# A minibinder for an MmcQ/YjbR family protein

Our target is an MmcQ/YjbR family DNA-binding protein from Micromonosporaceae.

Target sequence: MTAPGDVPPEVLDRLRPICLGLPETYEEPAWVGTRWRIRKRTIAHVLTVDPDRQPVHARAAAVGQPACLLTFRSPLDEIAGLLATGHPFYKPDWSPNVMGMVLDANTDWEEVGELLTESYCVMAPKRLAARVIPPAPPIG

Starting minibinder: MSRAARRALERLFRFGGGRIRSTRRLEAALYLMLLDVREAPVEEVESALGDFREFVSIVRPHAPPEGLPRLEELSARIEAEARRRLSR

Structure prediction before any mutation:
Amino acid sequence: MTAPGDVPPEVLDRLRPICLGLPETYEEPAWVGTRWRIRKRTIAHVLTVDPDRQPVHARAAAVGQPACLLTFRSPLDEIAGLLATGHPFYKPDWSPNVMGMVLDANTDWEEVGELLTESYCVMAPKRLAARVIPPAPPIG
Amino acid sequence: MSRAARRALERLFRFGGGRIRSTRRLEAALYLMLLDVREAPVEEVESALGDFREFVSIVRPHAPPEGLPRLEELSARIEAEARRRLSR
């Protein structure tokens, strides 16, 4: 199953419950890798990047050898903070609200779940986003 | 407290049932506060510091224990940066 460029099955096994658990999301193949969408808007895209075949992704992620990458959407006012924390985050330059992260054996999948739920809320209609956001706790 | 700081606070509490689950998202929010203090016009540095102190007063009681050392480290950096900016 692991042809060159294929996303590792264990990564897909982690991402599918997160992404497909969000209302009205669907999975489809992308040009490279797999993406999940709501109303034709991409909330997550996973791919295995080979620097010789996907140089734009490889350069954005600063990887010199094959790597598994996840891109997703972030609120514009969280992006600088995530980038400041460093690895595994990087900033793809093709959209203002897109974030990237390198997936590896140290990936915190609960963190990915939070980030992808936020990505969904950035892209989905407000009434659908409200279904996955708990009420904010009172401040104070 | 600024609108951006309020949104960061809401994101931090969203998934933990009244507690902050993600130490990385906590760190990200604290970096945003540091950037605010570092980059604000000098006449706004005290306001940015006030926003930071209010934010931390809400966050610290609910932070995960493993995140507390980093919270205190970044808080000290934010206070020091404000002091540096205000002594000019």

Every structure and binding effect here is computed, and none is measured.

## Y31->M

We begin with Y31->M, in the binder's second helix, and it scores level with the starting design. The tyrosine packs against target A84 and T85, while methionine keeps only A84. Binder R24 also loses its salt bridge to target E111, and binder L32 its contact with target A80, at no evident cost. The starting design remains our reference, the best so far.

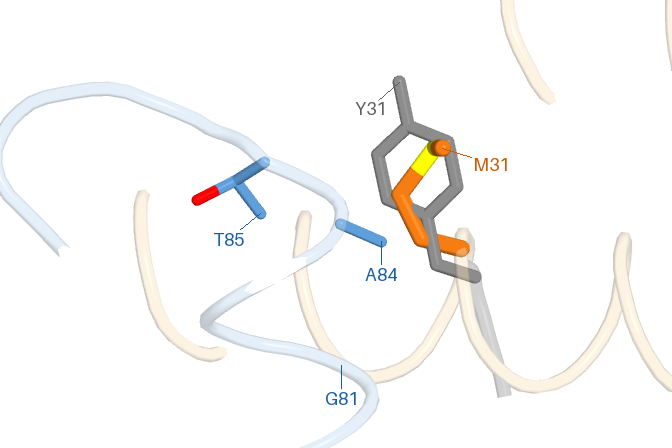
Y31->M beside target G81, A84 and T85, with the old side chain gray, the new one orange and target residues blue. Each close-up shows one of several predicted models, with close polar atoms joined by dashes; some don't hold up in repeat predictions, and the text doesn't count them.

## L32->G

One position along, L32->G scores above the reference. Leucine rests on target A80 and G81, whereas glycine hardly reaches G81. Binder R11 picks up target P75, and binder R25 loses its salt bridge to target E114. Removing bulk may let the helix settle more comfortably, although the contacts give no clear explanation. We carry G32 forward in the new reference.

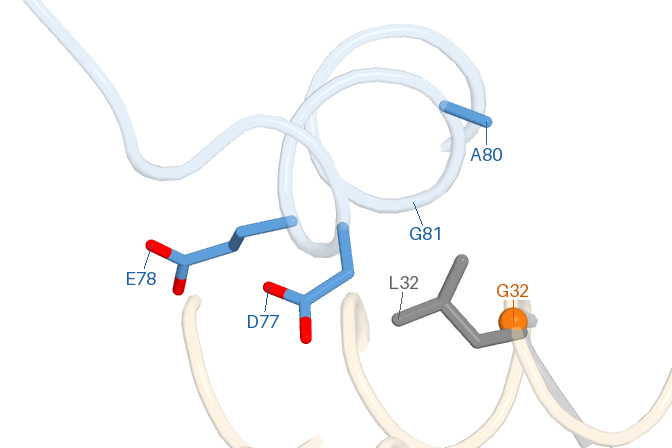
L32->G near target D77, E78, A80 and G81.

## R25->E

R25->E scores far below the reference, with no reliable predicted placement on the target. Look at what this second-helix arginine does: it forms salt bridges with target E78 and E118. A glutamate would bring negative charge into that acidic patch, probably turning attraction into repulsion. We keep R25.

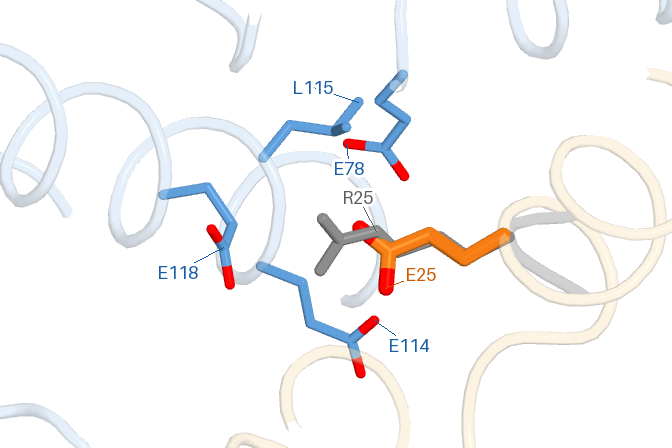
R25->E laid onto the reference pose, with target E78, E114, L115 and E118.

## F13->Y

In the binder's first helix, F13->Y falls far below the reference. Phenylalanine lies against target P137 and P138, and tyrosine holds only P137. Among other shifts, binder R14 loses its salt bridge to target E118, while binder R11 gains one. Perhaps the added hydroxyl suits this nonpolar loop poorly and disturbs the neighbors. F13 stays.

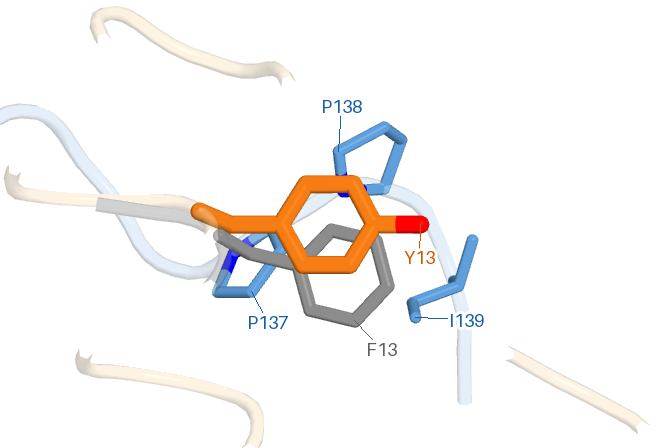
F13->Y beside target P137, P138 and I139.

## R24->Y

Back in the second helix, R24->Y scores above the reference. Arginine packs on target T85, F89 and E111, with a salt bridge to E111 and a hydrogen bond to the H87 backbone. Tyrosine instead packs on P88, F89 and E111, and hydrogen-bonds to E111 through its own backbone.

Around it, binder S22 gains a hydrogen bond to target E111 and binder F15 reaches target C121, though R11 and R14 lose some packing. The aromatic ring plausibly suits the nonpolar surface around target F89. This mutant, with G32 and Y24, becomes the reference.

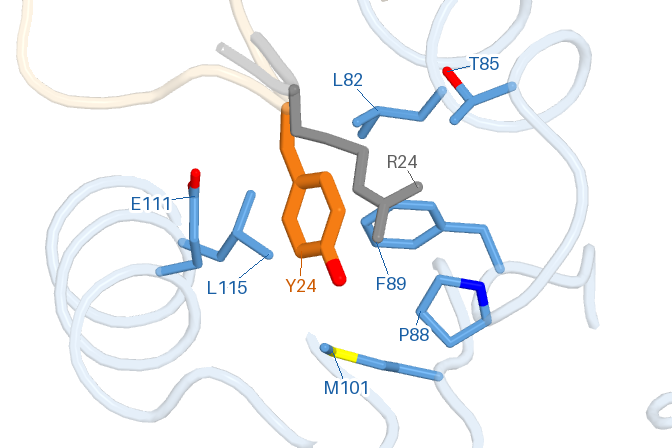
R24->Y among target L82, T85, P88, F89, M101, E111 and L115.

## Y31->K

With Y31->K, the mutant scores below the reference. Lysine packs on target A84 and hydrogen-bonds to its backbone, but gives up the tyrosine's contact with T85. A charged tip seems a poor trade on this small, uncharged patch, so we drop the substitution.

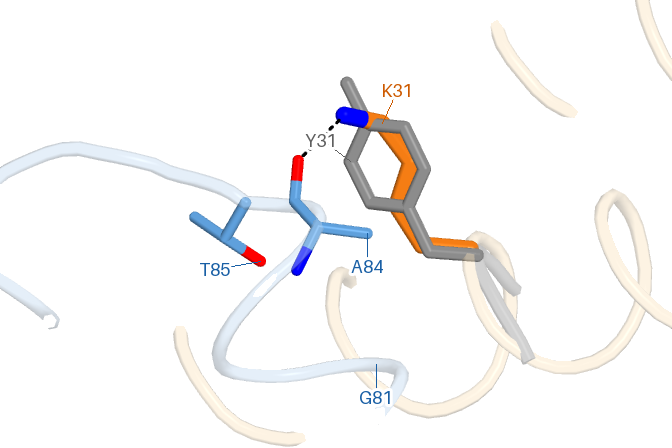
Y31->K beside target G81, A84 and T85.

## Y31->M with G32 and Y24 present

Now we return to Y31->M, and this time it scores above the reference. Methionine retains both target A84 and T85 and extends to G81. Binder F15 gains target I133, while binder Y24 lets go of target P88.

Why the difference? The binder now carries G32 and Y24, and removing the neighboring leucine may give methionine room to lie along the target helix. We cannot separate the roles of those earlier substitutions, but context evidently matters. M31 joins the reference.

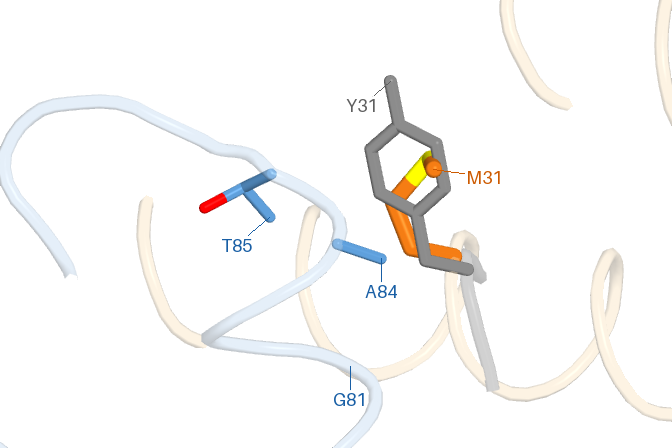
Y31->M in the updated binder, beside target G81, A84 and T85.

## R25->F

R25->F scores far below the reference, and the prediction finds no convincing complex. By now the arginine forms salt bridges with target E78, E114 and E118, and also packs on L115. Phenylalanine offers packing but no charge to meet those carboxylates, which likely explains the loss. We leave it behind.

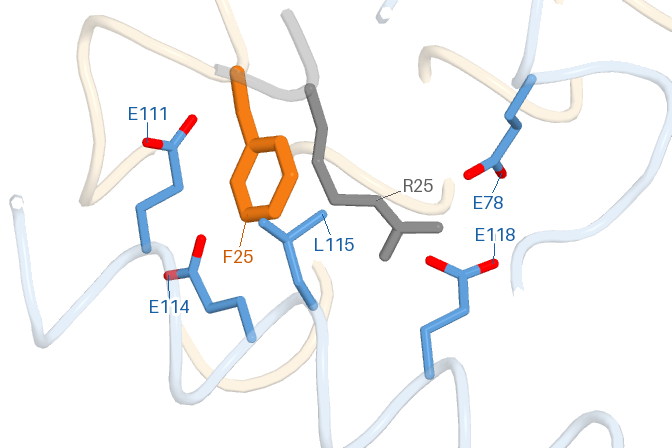
R25->F among target E78, E111, E114, L115 and E118.

## R14->E

Reversing a charge in the first helix, R14->E, puts the mutant far below the reference, without a dependable pose. Arginine pairs with target E118 and packs against I133. Glutamate cannot make that salt bridge and would presumably repel E118. The reference is unchanged.

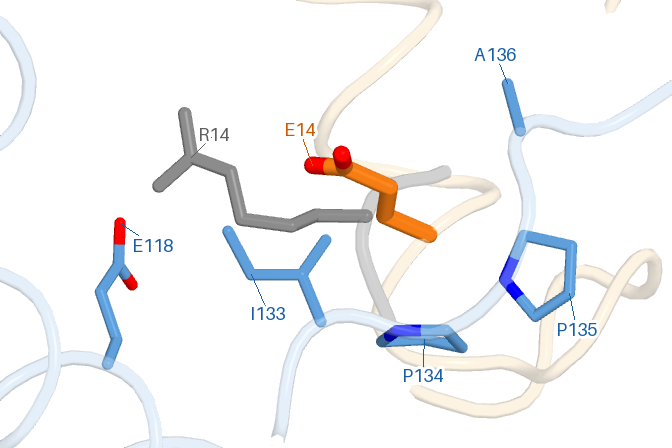
R14->E near target E118, I133, P134, P135 and A136.

## R21->A

R21->A, in the loop between the binder's first and second helices, also scores far below the reference. Arginine forms a salt bridge with target E114, whereas alanine only grazes E111 and E114. Binder F15 loses target I133, and a new bridge from binder R11 to target E78 apparently cannot compensate. We retain R21.

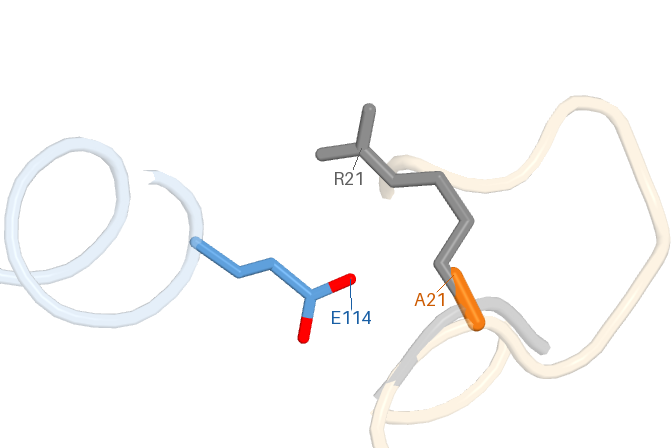
R21->A beside target E114.

## R14->A

For R14->A, the score is far below the reference. The salt bridge to target E118 disappears, and alanine scarcely meets E114 and I133. Binder R25 loses packing too, though R11 and F13 gain contacts. Alanine adds no repulsion, so we can infer that the arginine's own charge and reach matter. R14 stays.

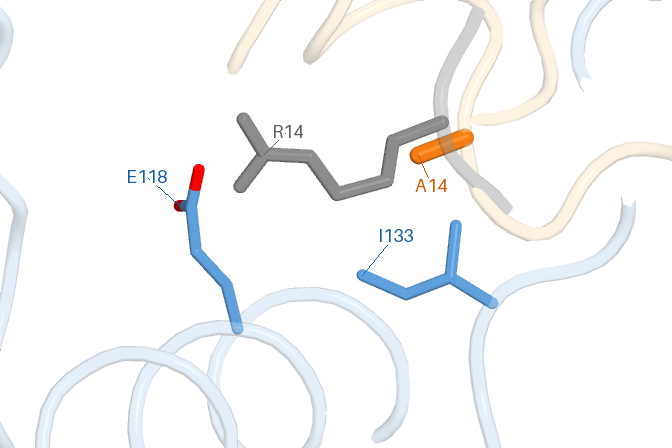
R14->A near target E118 and I133.

## F13->H

The F13->H mutant lands far below the reference, its position on the target uncertain. In the current reference, phenylalanine packs against target I139. Histidine is smaller and more polar, and alongside the tyrosine result, this suggests the site prefers a purely nonpolar ring. We keep phenylalanine.

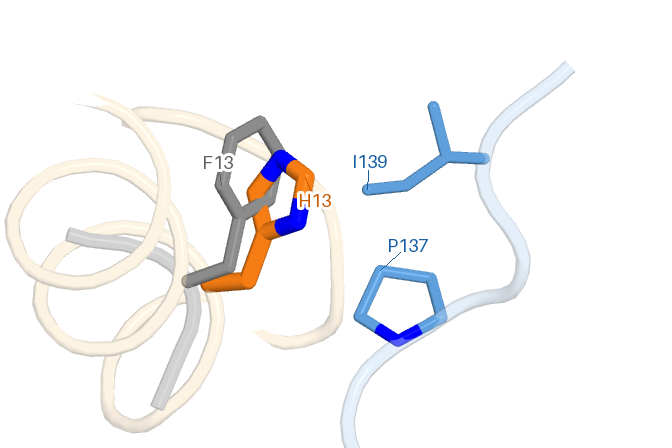
F13->H near target P137 and I139.

## R25->V

R25->V scores far below the reference and yields no trustworthy pose. Short, neutral valine cannot replace the salt bridges to target E78, E114 and E118. Acidic, aromatic and small nonpolar replacements all fare alike, pointing to a need for a long, positive side chain. R25 remains.

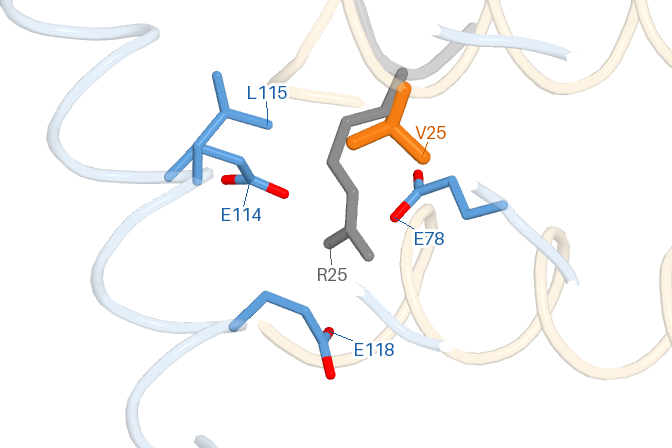
R25->V laid onto the reference pose, with target E78, E114, L115 and E118.

## Y24->R

Restoring the original residue with Y24->R gives a score below the reference. Arginine keeps the packing on target F89 and recovers its salt bridge to E111 and hydrogen bond to the H87 backbone. But binder S22 loses target E111 and E114, and binder F15 loses target C121. Those very contacts arrived with tyrosine, which suggests that it helps partly through its neighbors. We stay with Y24.

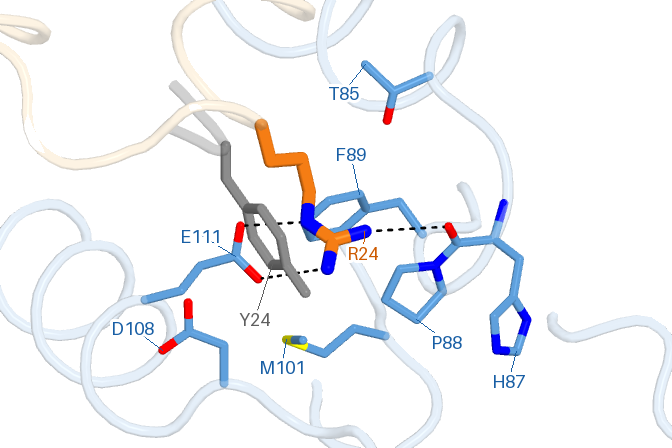
Y24->R among target T85, H87, P88, F89, M101, D108 and E111.

## L35->K

Farther along the second helix, L35->K scores far below the reference, with no well-defined binding mode. Leucine packs on target A80, and lysine would put a charge against that methyl group. The target's acidic patch evidently does not make positive charge welcome everywhere. L35 is retained.

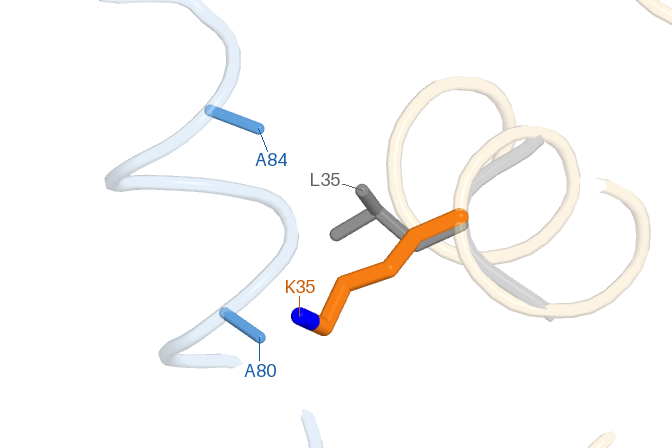
L35->K laid onto the reference pose, beside target A80 and A84.

## R21->M

R21->M scores far below the reference. Methionine preserves much of arginine's length but loses the salt bridge to target E114, merely brushing E111 and E114. Binder Y24 regains target P88, while binder F15 loses target I133, as it does with R21->A. Charge, then, appears to be the missing ingredient, and we keep R21.

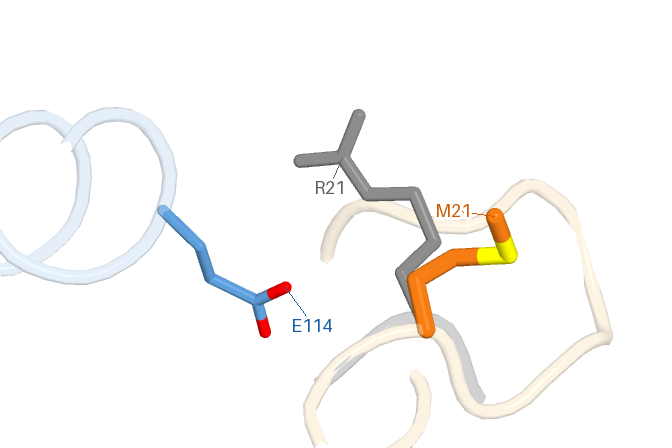
R21->M beside target E114.

## What this target wants from a binder

Our best design carries R24->Y + Y31->M + L32->G. It scores far above the starting design, and its interface is predicted with confidence.

Final minibinder: MSRAARRALERLFRFGGGRIRSTYRLEAALMGMLLDVREAPVEEVESALGDFREFVSIVRPHAPPEGLPRLEELSARIEAEARRRLSR

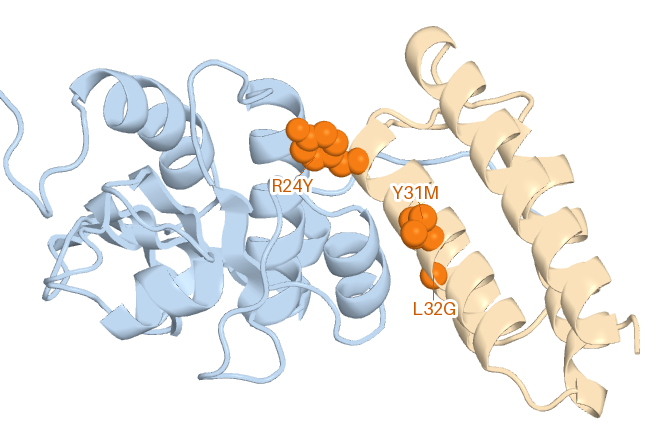
The final complex, with the target pale blue, the binder pale orange and side chains that differ from the start as orange spheres.

The predictions favor arginines facing the target's glutamates: binder R25 against E78, E114 and E118, binder R14 against E118, and binder R21 against E114. Binder R7 and R11 pair with target D77, and binder F15 packs from target E114 across to I133, though these positions go untested.

Around the charged center, they favor uncharged packing: binder F13 on target I139, Y24 on F89, and L35 on A80. Glycine is preferred to leucine at binder position 32, and with G32 and Y24 present, methionine at 31 suits target G81, A84 and T85.

To preserve predicted binding, avoid neutralizing or reversing binder R14, R21 and R25, adding polarity at 13, or placing lysine at 31 or 35.